The binder covered a surface of helices, strands and loops, where exposed aromatic side chains lay among charged ones, on a Nudix hydrolase domain-containing protein from Candidatus Uhrbacteria. All structures and binding outcomes described here were computed, and none was measured.

The target, possibly one domain of a longer protein, had the sequence: MGKFPENAKRVFHGVIFDVYQWEQKMFDGTTEIFERLERPDSVEVIATTPEGNILIQRQQQPDQEEWFTDVIAGRVESGEDHLEGAKRETLEETGYTSDEWVLIDTYSGFSKIVWAMSIFVARHYQKTAEQNLDAGERIEVREVTFNEFIDLVDSHKMKRVSFPIRERCIRAKYDPIKKEEFRKEIFGDL

The starting design was an 87-residue minibinder: MEVDFEELEELVKDDPELLGGLKLIQYVLESGNESVEEIKKALIKGLKKAKDKKDLAEFVEAGIPALRFLPVENDFDFDFDFDFFSR

Here is the predicted structure of the unmutated complex.
């Protein structure tokens, strides 16, 4: 219903994207082919340690020589809700688990692409297992302070982090009220 | 065709929310993300039209919500249409 009309058909099944098409009756009574893409939803996790640091990741991918820095993120799998996906990606990429998860933002929905993303904070992060990385991943976990995290984003050294988090970081540099709001989102009222 | 951000910052330096919005637009323009080049062009055009604080505030307030739809680059890059910039 909300994603596609009942008469929509999948016309292409790709690695990331499926393509759906349907016949749409136009206001003048004619019919046109409408099209919409679908891809798996995403999650992003800002993880904090009991010491008040934020985890970041240095990554290398097989098609790029340079390492880059990002946060925990990944695709939601079939049959898994966003929180389940966030916990799984966190454990797989870092080996860490957390006892407190807070959803701090979501966004979705370009009109032509069915996709949604949830952004979580995971608190009291503790290593409980070894990393379980895919063949296309090399990930080294690092800790930074809150201010160092903001500076990494502001200086364009955080290659992959969602725009809602970029916005929070940039505003925090120039608006003390926004900085305190962001700190509370990340660490709570403490 | 560069925008003079120091001049624009002076117009809004006493308003942290507007300054933050301006700096966010500057941040987007400084990024190397080629998939949003049409958005960058639209932002430059709007910033160059702003003549005073009122013009700049209106542009910043209208443009910031649209920036939230920029793609996340976790495992792939993709382009997408921004209907609000195509008008």
């Amino acid at each position: 219903m909300g994603k596609f009309p009942e008469n929509a058909k999948r016309v292409f099944h790709g690695v990331i994207f499926d393509v759906y098409q349907w016949e749409q009756k136009m206001f003048d009574g004619t019919t046109e082919i409408f099209e919409r893409l679908e891809r798996p939803d995403s999650v992003e996790v800002i993880a904090t340690t009991p010491e008040g640091n934020i985890l970041i990741q240095r990554q290398q991918q097989p098609d790029q020589e340079e390492w880059f820095t990002d946060v925990i993120a990944g695709r939601v799998e079939s049959g898994e809700d966003h929180l389940e996906g966030a916990k799984r990606e966190t454990l797989e990429e870092t080996g860490y688990t957390s006892d407190e998860w807070v959803l701090i933002d979501t966004y979705s929905g370009f009109s032509k692409i069915v996709w949604a993303m949830s952004i979580f904070v995971a608190r009291h992060y503790q290593k409980t297992a070894e990393q379980n990385l895919d063949a296309g991943e090399r990930i080294e976990v690092r800790e930074v302070t809150f201010n160092e995290f903001i500076d990494l984003v502001d200086s364009h050294k955080m290659k992959r982090v969602s725009f809602p988090i970029r916005e929070r970081c940039i505003r925090a540099k120039y608006d003390p009220i926004k900085k305190e709001e962001f700190r509370k989102e990340i660490f709570g009222d403490l | 065709m560069e925008v003079d951000f120091e001049e624009l910052e002076e117009l809004v330096k006493d308003d942290p929310e507007l300054l933050g919005g301006l700096k966010l637009i500057q941040y987007v323009l400084e990024s190397g993300n080629e998939s949003v080049e049409e958005i960058k062009k639209a932002l430059i055009k709007g910033l160059k039209k702003a003549k005073d604080k009122k013009d700049l505030a209106e542009f910043v307030e209208a443009g910031i919500p649209a920036l939230r739809f920029l793609p996340v680059e976790n495992d792939f890059d993709f382009d997408f249409d921004f209907d609000f910039f195509s008008r």

Binder helix 2 lay along target F163, I170 and Y174, while helix 4 and the following loop reached target F163 and F110. Each variant was made from the best design so far and compared with it. Mutated positions always belong to the binder.

The first variant combined K23L, L70Y and F80E. K23 had rested against target Y174, F80 had grazed target I113, and L70 had no consistent partner. Computed binding went down sharply. The complex could not be placed with confidence, leaving no contacts to explain the loss, and the starting design was kept.

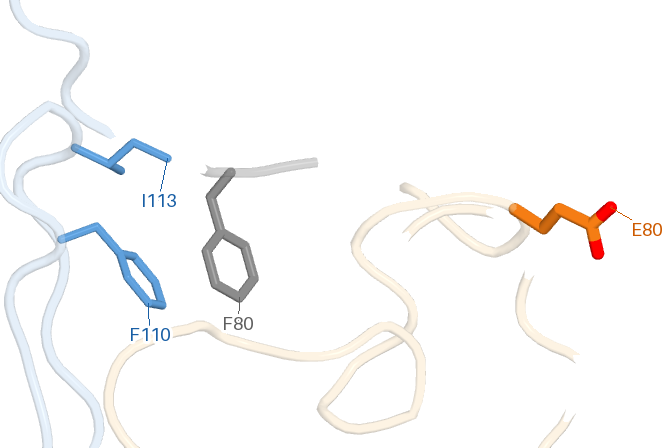
F80E is shown near target F110 and I113, with the old side chain gray, the new one orange and target residues blue. Throughout, dashed lines are the polar contacts of just the one model drawn; the text follows the consensus of the predictions, so the two can differ.

F69M and E73A, in helix 4, replaced a ring lying on target F110 and a glutamate with no lasting contact. The pair was predicted to be beneficial and was carried forward. The binder shifted, with M69 still on target F110 and A73 making no regular contact, so the contacts did not account for the gain.

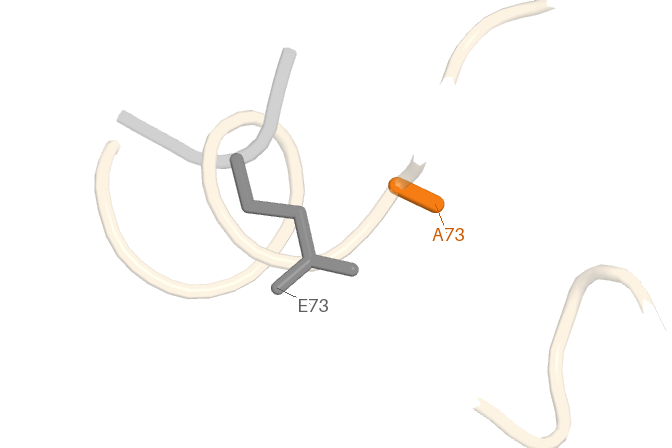
E73A is shown with no target residue close enough to draw.

Next came E17S, P71M and D75E. The backbone of E17 had hydrogen-bonded to target R171, P71 had touched target F110, and D75 had brushed target K159 and R166. Computed binding went up, making this the best design so far. S17 kept the backbone bond, E75 lightly met target V161 and F163, and M71 packed against F163. Binder V72 gained target Y107 and P164, and binder A73 reached F110. Removing a proline may have let helix 4 seat its nonpolar face more fully.

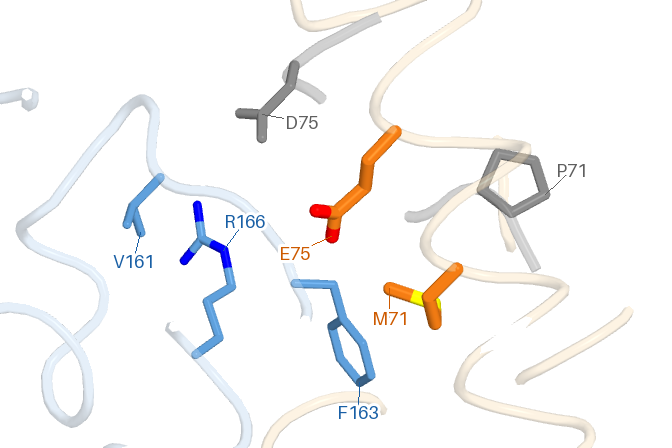
D75E and P71M are shown with target V161, F163 and R166.

E75M and F76K altered that lightly engaged glutamate and a ring stacked against target W115. They were predicted to weaken binding greatly. M75 took up target Y107 and W115, K76 only skimmed the target's 111–113 loop, and binder Y27 lost its packing on target V153 and D154. The rearrangement of helix 4 apparently disturbed helix 2 as well.

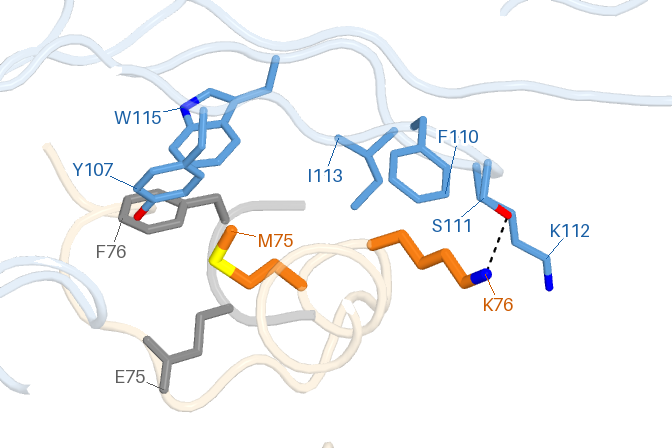
F76K and E75M are shown with target Y107, F110, I113 and W115.

Y27Q was tested with F84W and R87M. Y27, in helix 2, had packed among target V153, D154, H156, R166 and I170, hydrogen-bonding to R166 and the V153 backbone. In the tail, F84 had no fixed partner and R87 formed a salt bridge with target D70. The set was computed to be unfavorable. Q27 preserved the hydrogen bonds but packed less widely, and both new tail residues made only glancing contact. Losing the ring or the salt bridge could have been responsible.

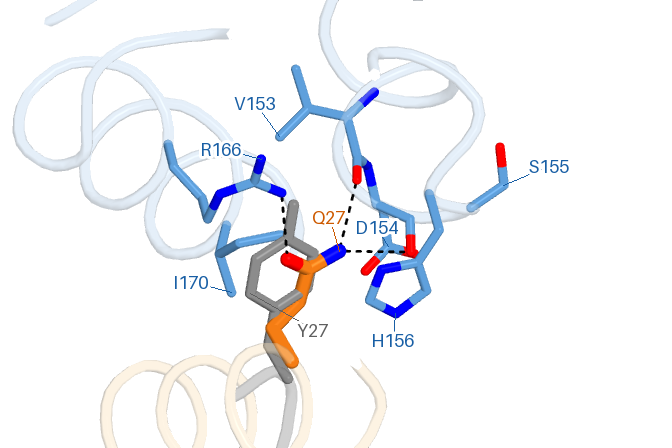
Y27Q is shown with target V153, D154, H156, R166 and I170.

F80L and F84L changed two tail residues that had no persistent contact. The predicted effect was neutral, and they were not retained. L84 reached target I16 while L80 stayed free, suggesting that these positions contributed little.

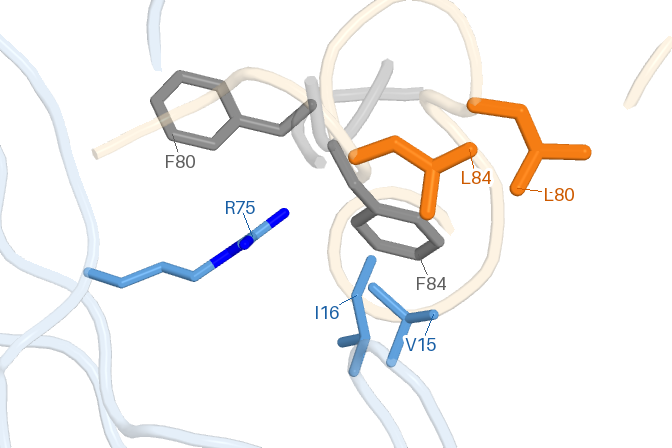
F80L and F84L are shown with target V15, I16 and R75.

M71E and F84Y replaced the methionine on target F163 and the same unengaged tail ring. Computed binding went down. Y84 found no partner. E71 stayed on F163 and formed a salt bridge with target R166, but binder Y27 lost its hydrogen bond to that arginine. The new salt bridge may have come at the expense of an existing interaction.

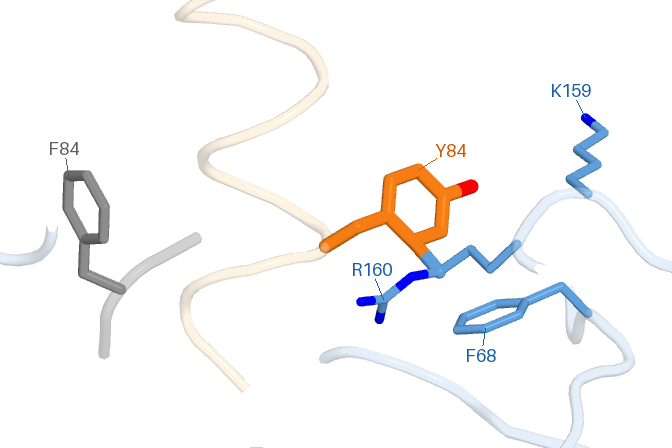
F84Y is shown with target F68, K159 and R160.

V72E and E75K changed a valine lying on target Y107 and P164 and the glutamate beside target F163. This variant was computed to be strongly unfavorable. E72 lost P164, while K75 moved onto target Y107 and W115. Both mutations put charges against aromatic surface, where shedding their water was probably costly.

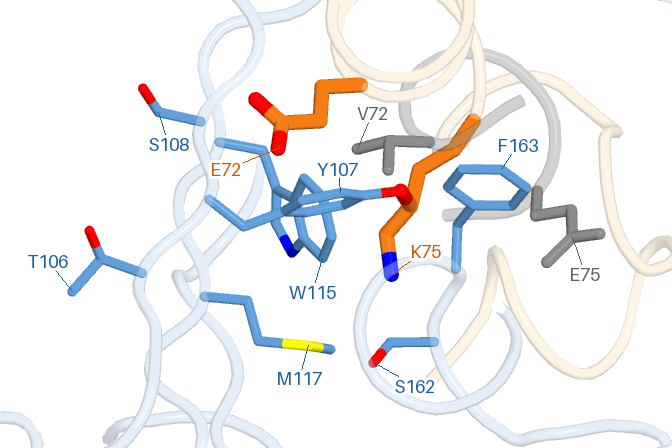
E75K and V72E are shown with target Y107, W115, S162 and F163.

V72I and F76N revisited that valine and the ring on target W115. Together they were predicted to strengthen binding, and the variant became the best design so far. I72 added W115 to its contacts with target Y107 and P164, while N76 stayed on W115 and made a backbone hydrogen bond to target R39. Binder R68 also gained target Y107. The extra methyl group at 72 plausibly filled the nonpolar patch better, although neither mutation was tested alone.

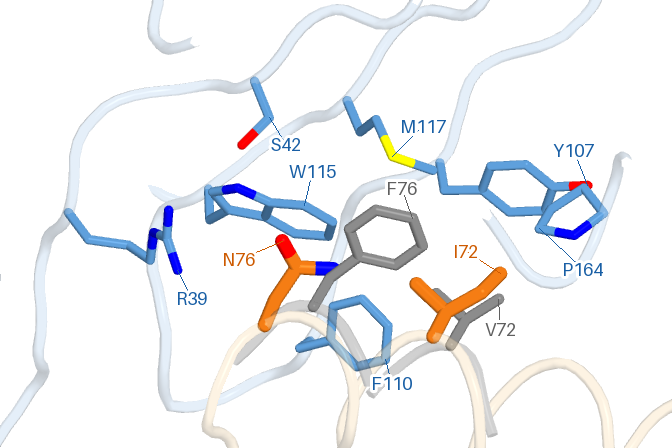
V72I and F76N are shown with target R39, Y107, W115 and P164.

L67A and M71R changed two helix 4 residues that both leaned on target F163. Computed binding fell steeply. A67 scarcely reached the ring, R71 brought its positive charge close to target R166, and binder Y27 lost its hold on target V153 and D154. Reduced packing and repulsion were both likely contributors.

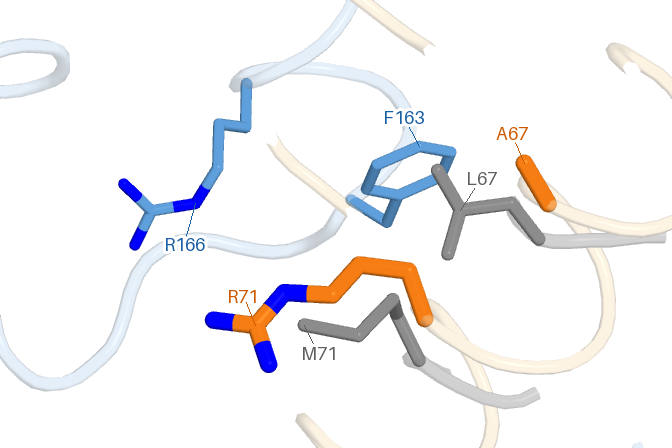
M71R and L67A are shown with target F163 and R166.

Another variant carried S17N, I72Y and E75N. S17 had made the backbone bond to target R171, and I72 had bridged target Y107, W115 and P164. E75 by now lay against target S162 and F163, hydrogen-bonding to the F163 backbone. The combination was predicted to be deleterious. N17 kept its bond, but Y72 retained only Y107 and N75 merely brushed W115. Tyrosine may have been too bulky and asparagine too short.

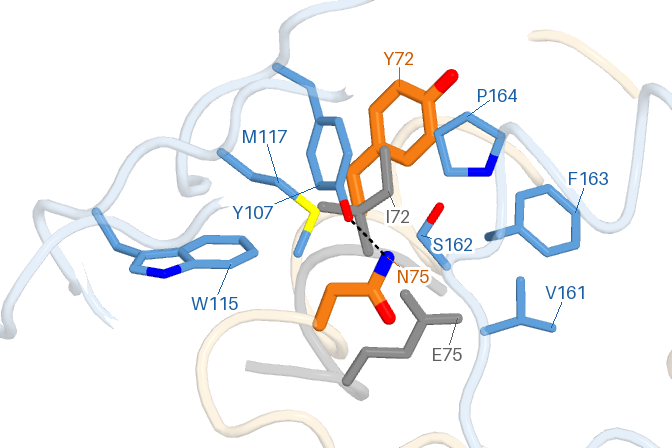
I72Y and E75N are shown with target Y107, W115, S162, F163 and P164.

S17A, F78Y and F80Y altered the serine bonded to target R171, a loop ring nestled among target R39, F110, I113 and W115, and the free F80. They were predicted to weaken binding. The backbone bond survived, as expected of a main-chain interaction, and Y80 just reached target M117. Y78 left its site for target F17, perhaps because its hydroxyl fitted poorly in that largely nonpolar hollow.

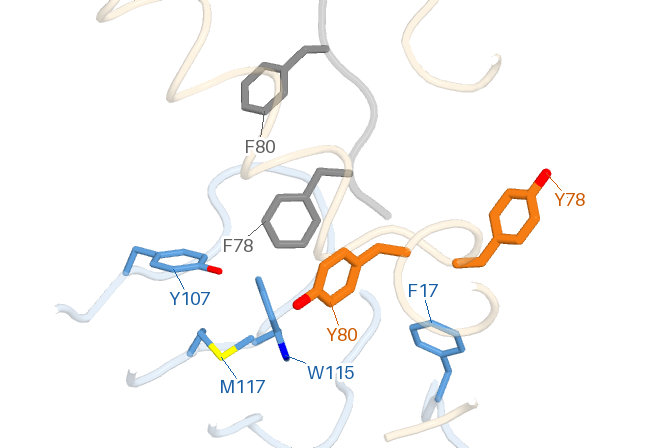
F78Y and F80Y are shown with target F17, Y107, W115 and M117.

In helix 2, P16E and Y27W replaced a proline touching target D175 and the tyrosine bonded to target V153 and R166. Computed binding dropped. E16 placed a negative charge beside D175, which was probably repulsive. W27 gained hydrogen bonds to target D154 and H156 but gave up the one to R166, along with its packing on V153.

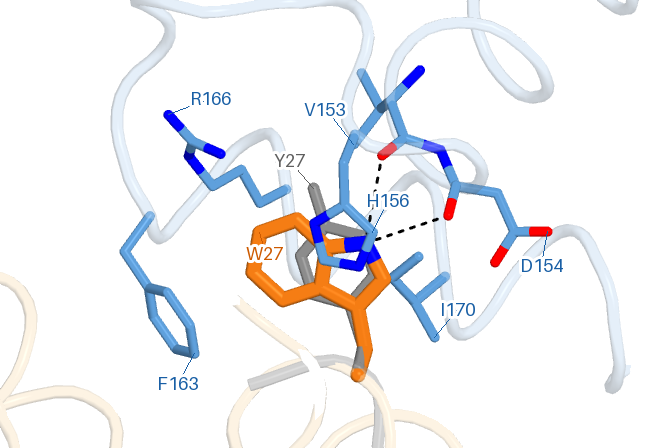
Y27W is shown with target V153, D154, H156, R166 and I170.

P16Y, I64D and E75Y changed the same proline, an isoleucine grazing target E167 and R171, and the glutamate bonded to the target F163 backbone. The result was predicted to be highly deleterious. Y16 added contact with target P176, but D64 found no partner and Y75 lay on F163 without the hydrogen bond. Binder S17 and L67 also lost their contacts, suggesting that both helices had been unseated.

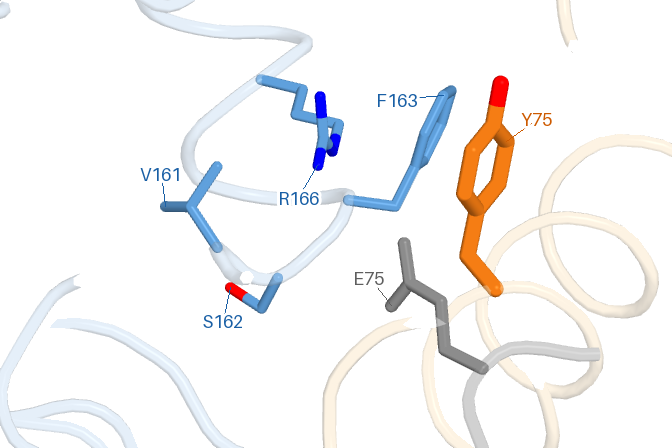
E75Y is shown with target V161, S162, F163 and R166.

G21K, E75A and F78L replaced a glycine barely reaching target R171, the glutamate on target S162 and F163, and the ring in the hollow beside target W115. These were computed to be unfavorable. K21 pressed a like charge against R171, and neither A75 nor L78 kept a stable contact, presumably because they were too small.

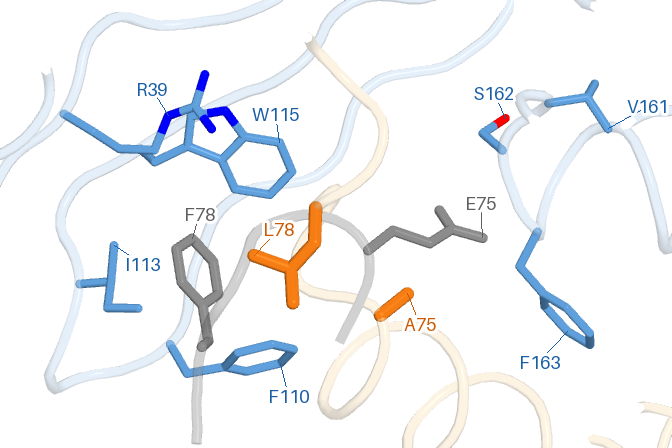
E75A and F78L are shown with target R39, F110, I113, W115, S162 and F163.

Y27V, N76F and F80S changed the tyrosine between target V153 and R166, the asparagine bonded to target R39, and the free F80. Computed binding went down by a large margin. V27 touched only target H156 and I170 and lost both hydrogen bonds. F76 packed on target I113 and W115 without bonding to R39, and S80 remained free. The loss of polar anchors on both helices was a likely cause.

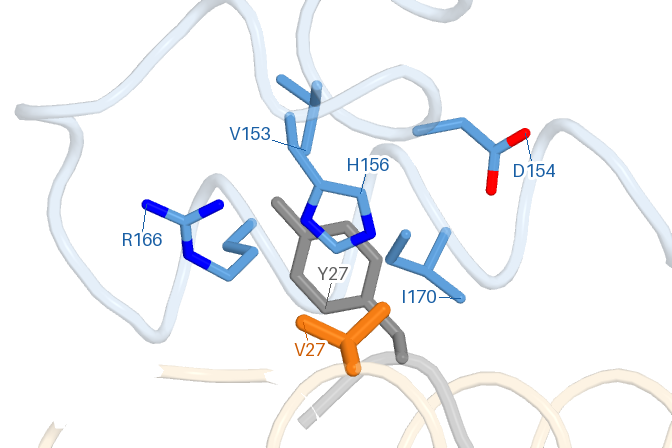
Y27V is shown with target V153, D154, H156, R166 and I170.

The best design overall therefore carried E17S, F69M, P71M, V72I, E73A, D75E and F76N. It had a confidently modelled interface and was predicted to bind far better than the starting design. Its sequence was: MEVDFEELEELVKDDPSLLGGLKLIQYVLESGNESVEEIKKALIKGLKKAKDKKDLAEFVEAGIPALRMLMIANENDFDFDFDFFSR

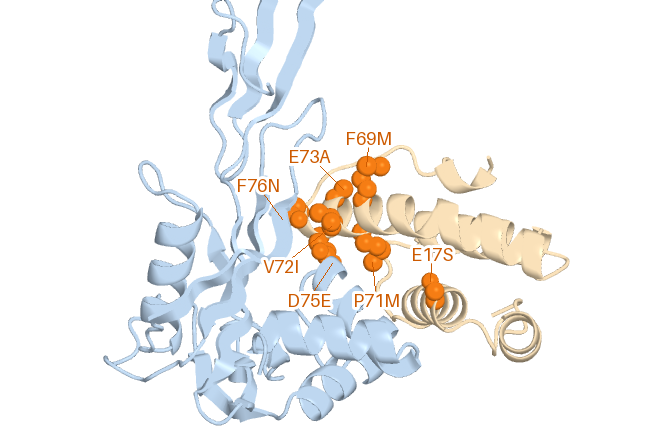
The final complex is shown with the target pale blue, the binder pale orange and the mutated side chains as orange spheres.

Because mutations always came in groups, the preferences at individual positions remain inferences. The predictions favored surrounding target F163 with nonpolar side chains, here binder L24, V28, L67 and M71. They also favored isoleucine at binder position 72 against target Y107, W115 and P164, with binder M69, A73 and F78 covering target F110.

The preferred polar anchors on the binder were Y27, bonded to target V153 and R166; R68, paired with target E167; E75, bonded to the target F163 backbone; and N76, whose backbone bonded to target R39. Binder position 17 could reach target R171 through its backbone with various side chains, and positions 80 and 84 seemed to matter little. The predictions argued against replacing binder Y27, E75 or F78, putting charge at binder positions 71 or 72, and placing like charges beside target R166, R171 or D175.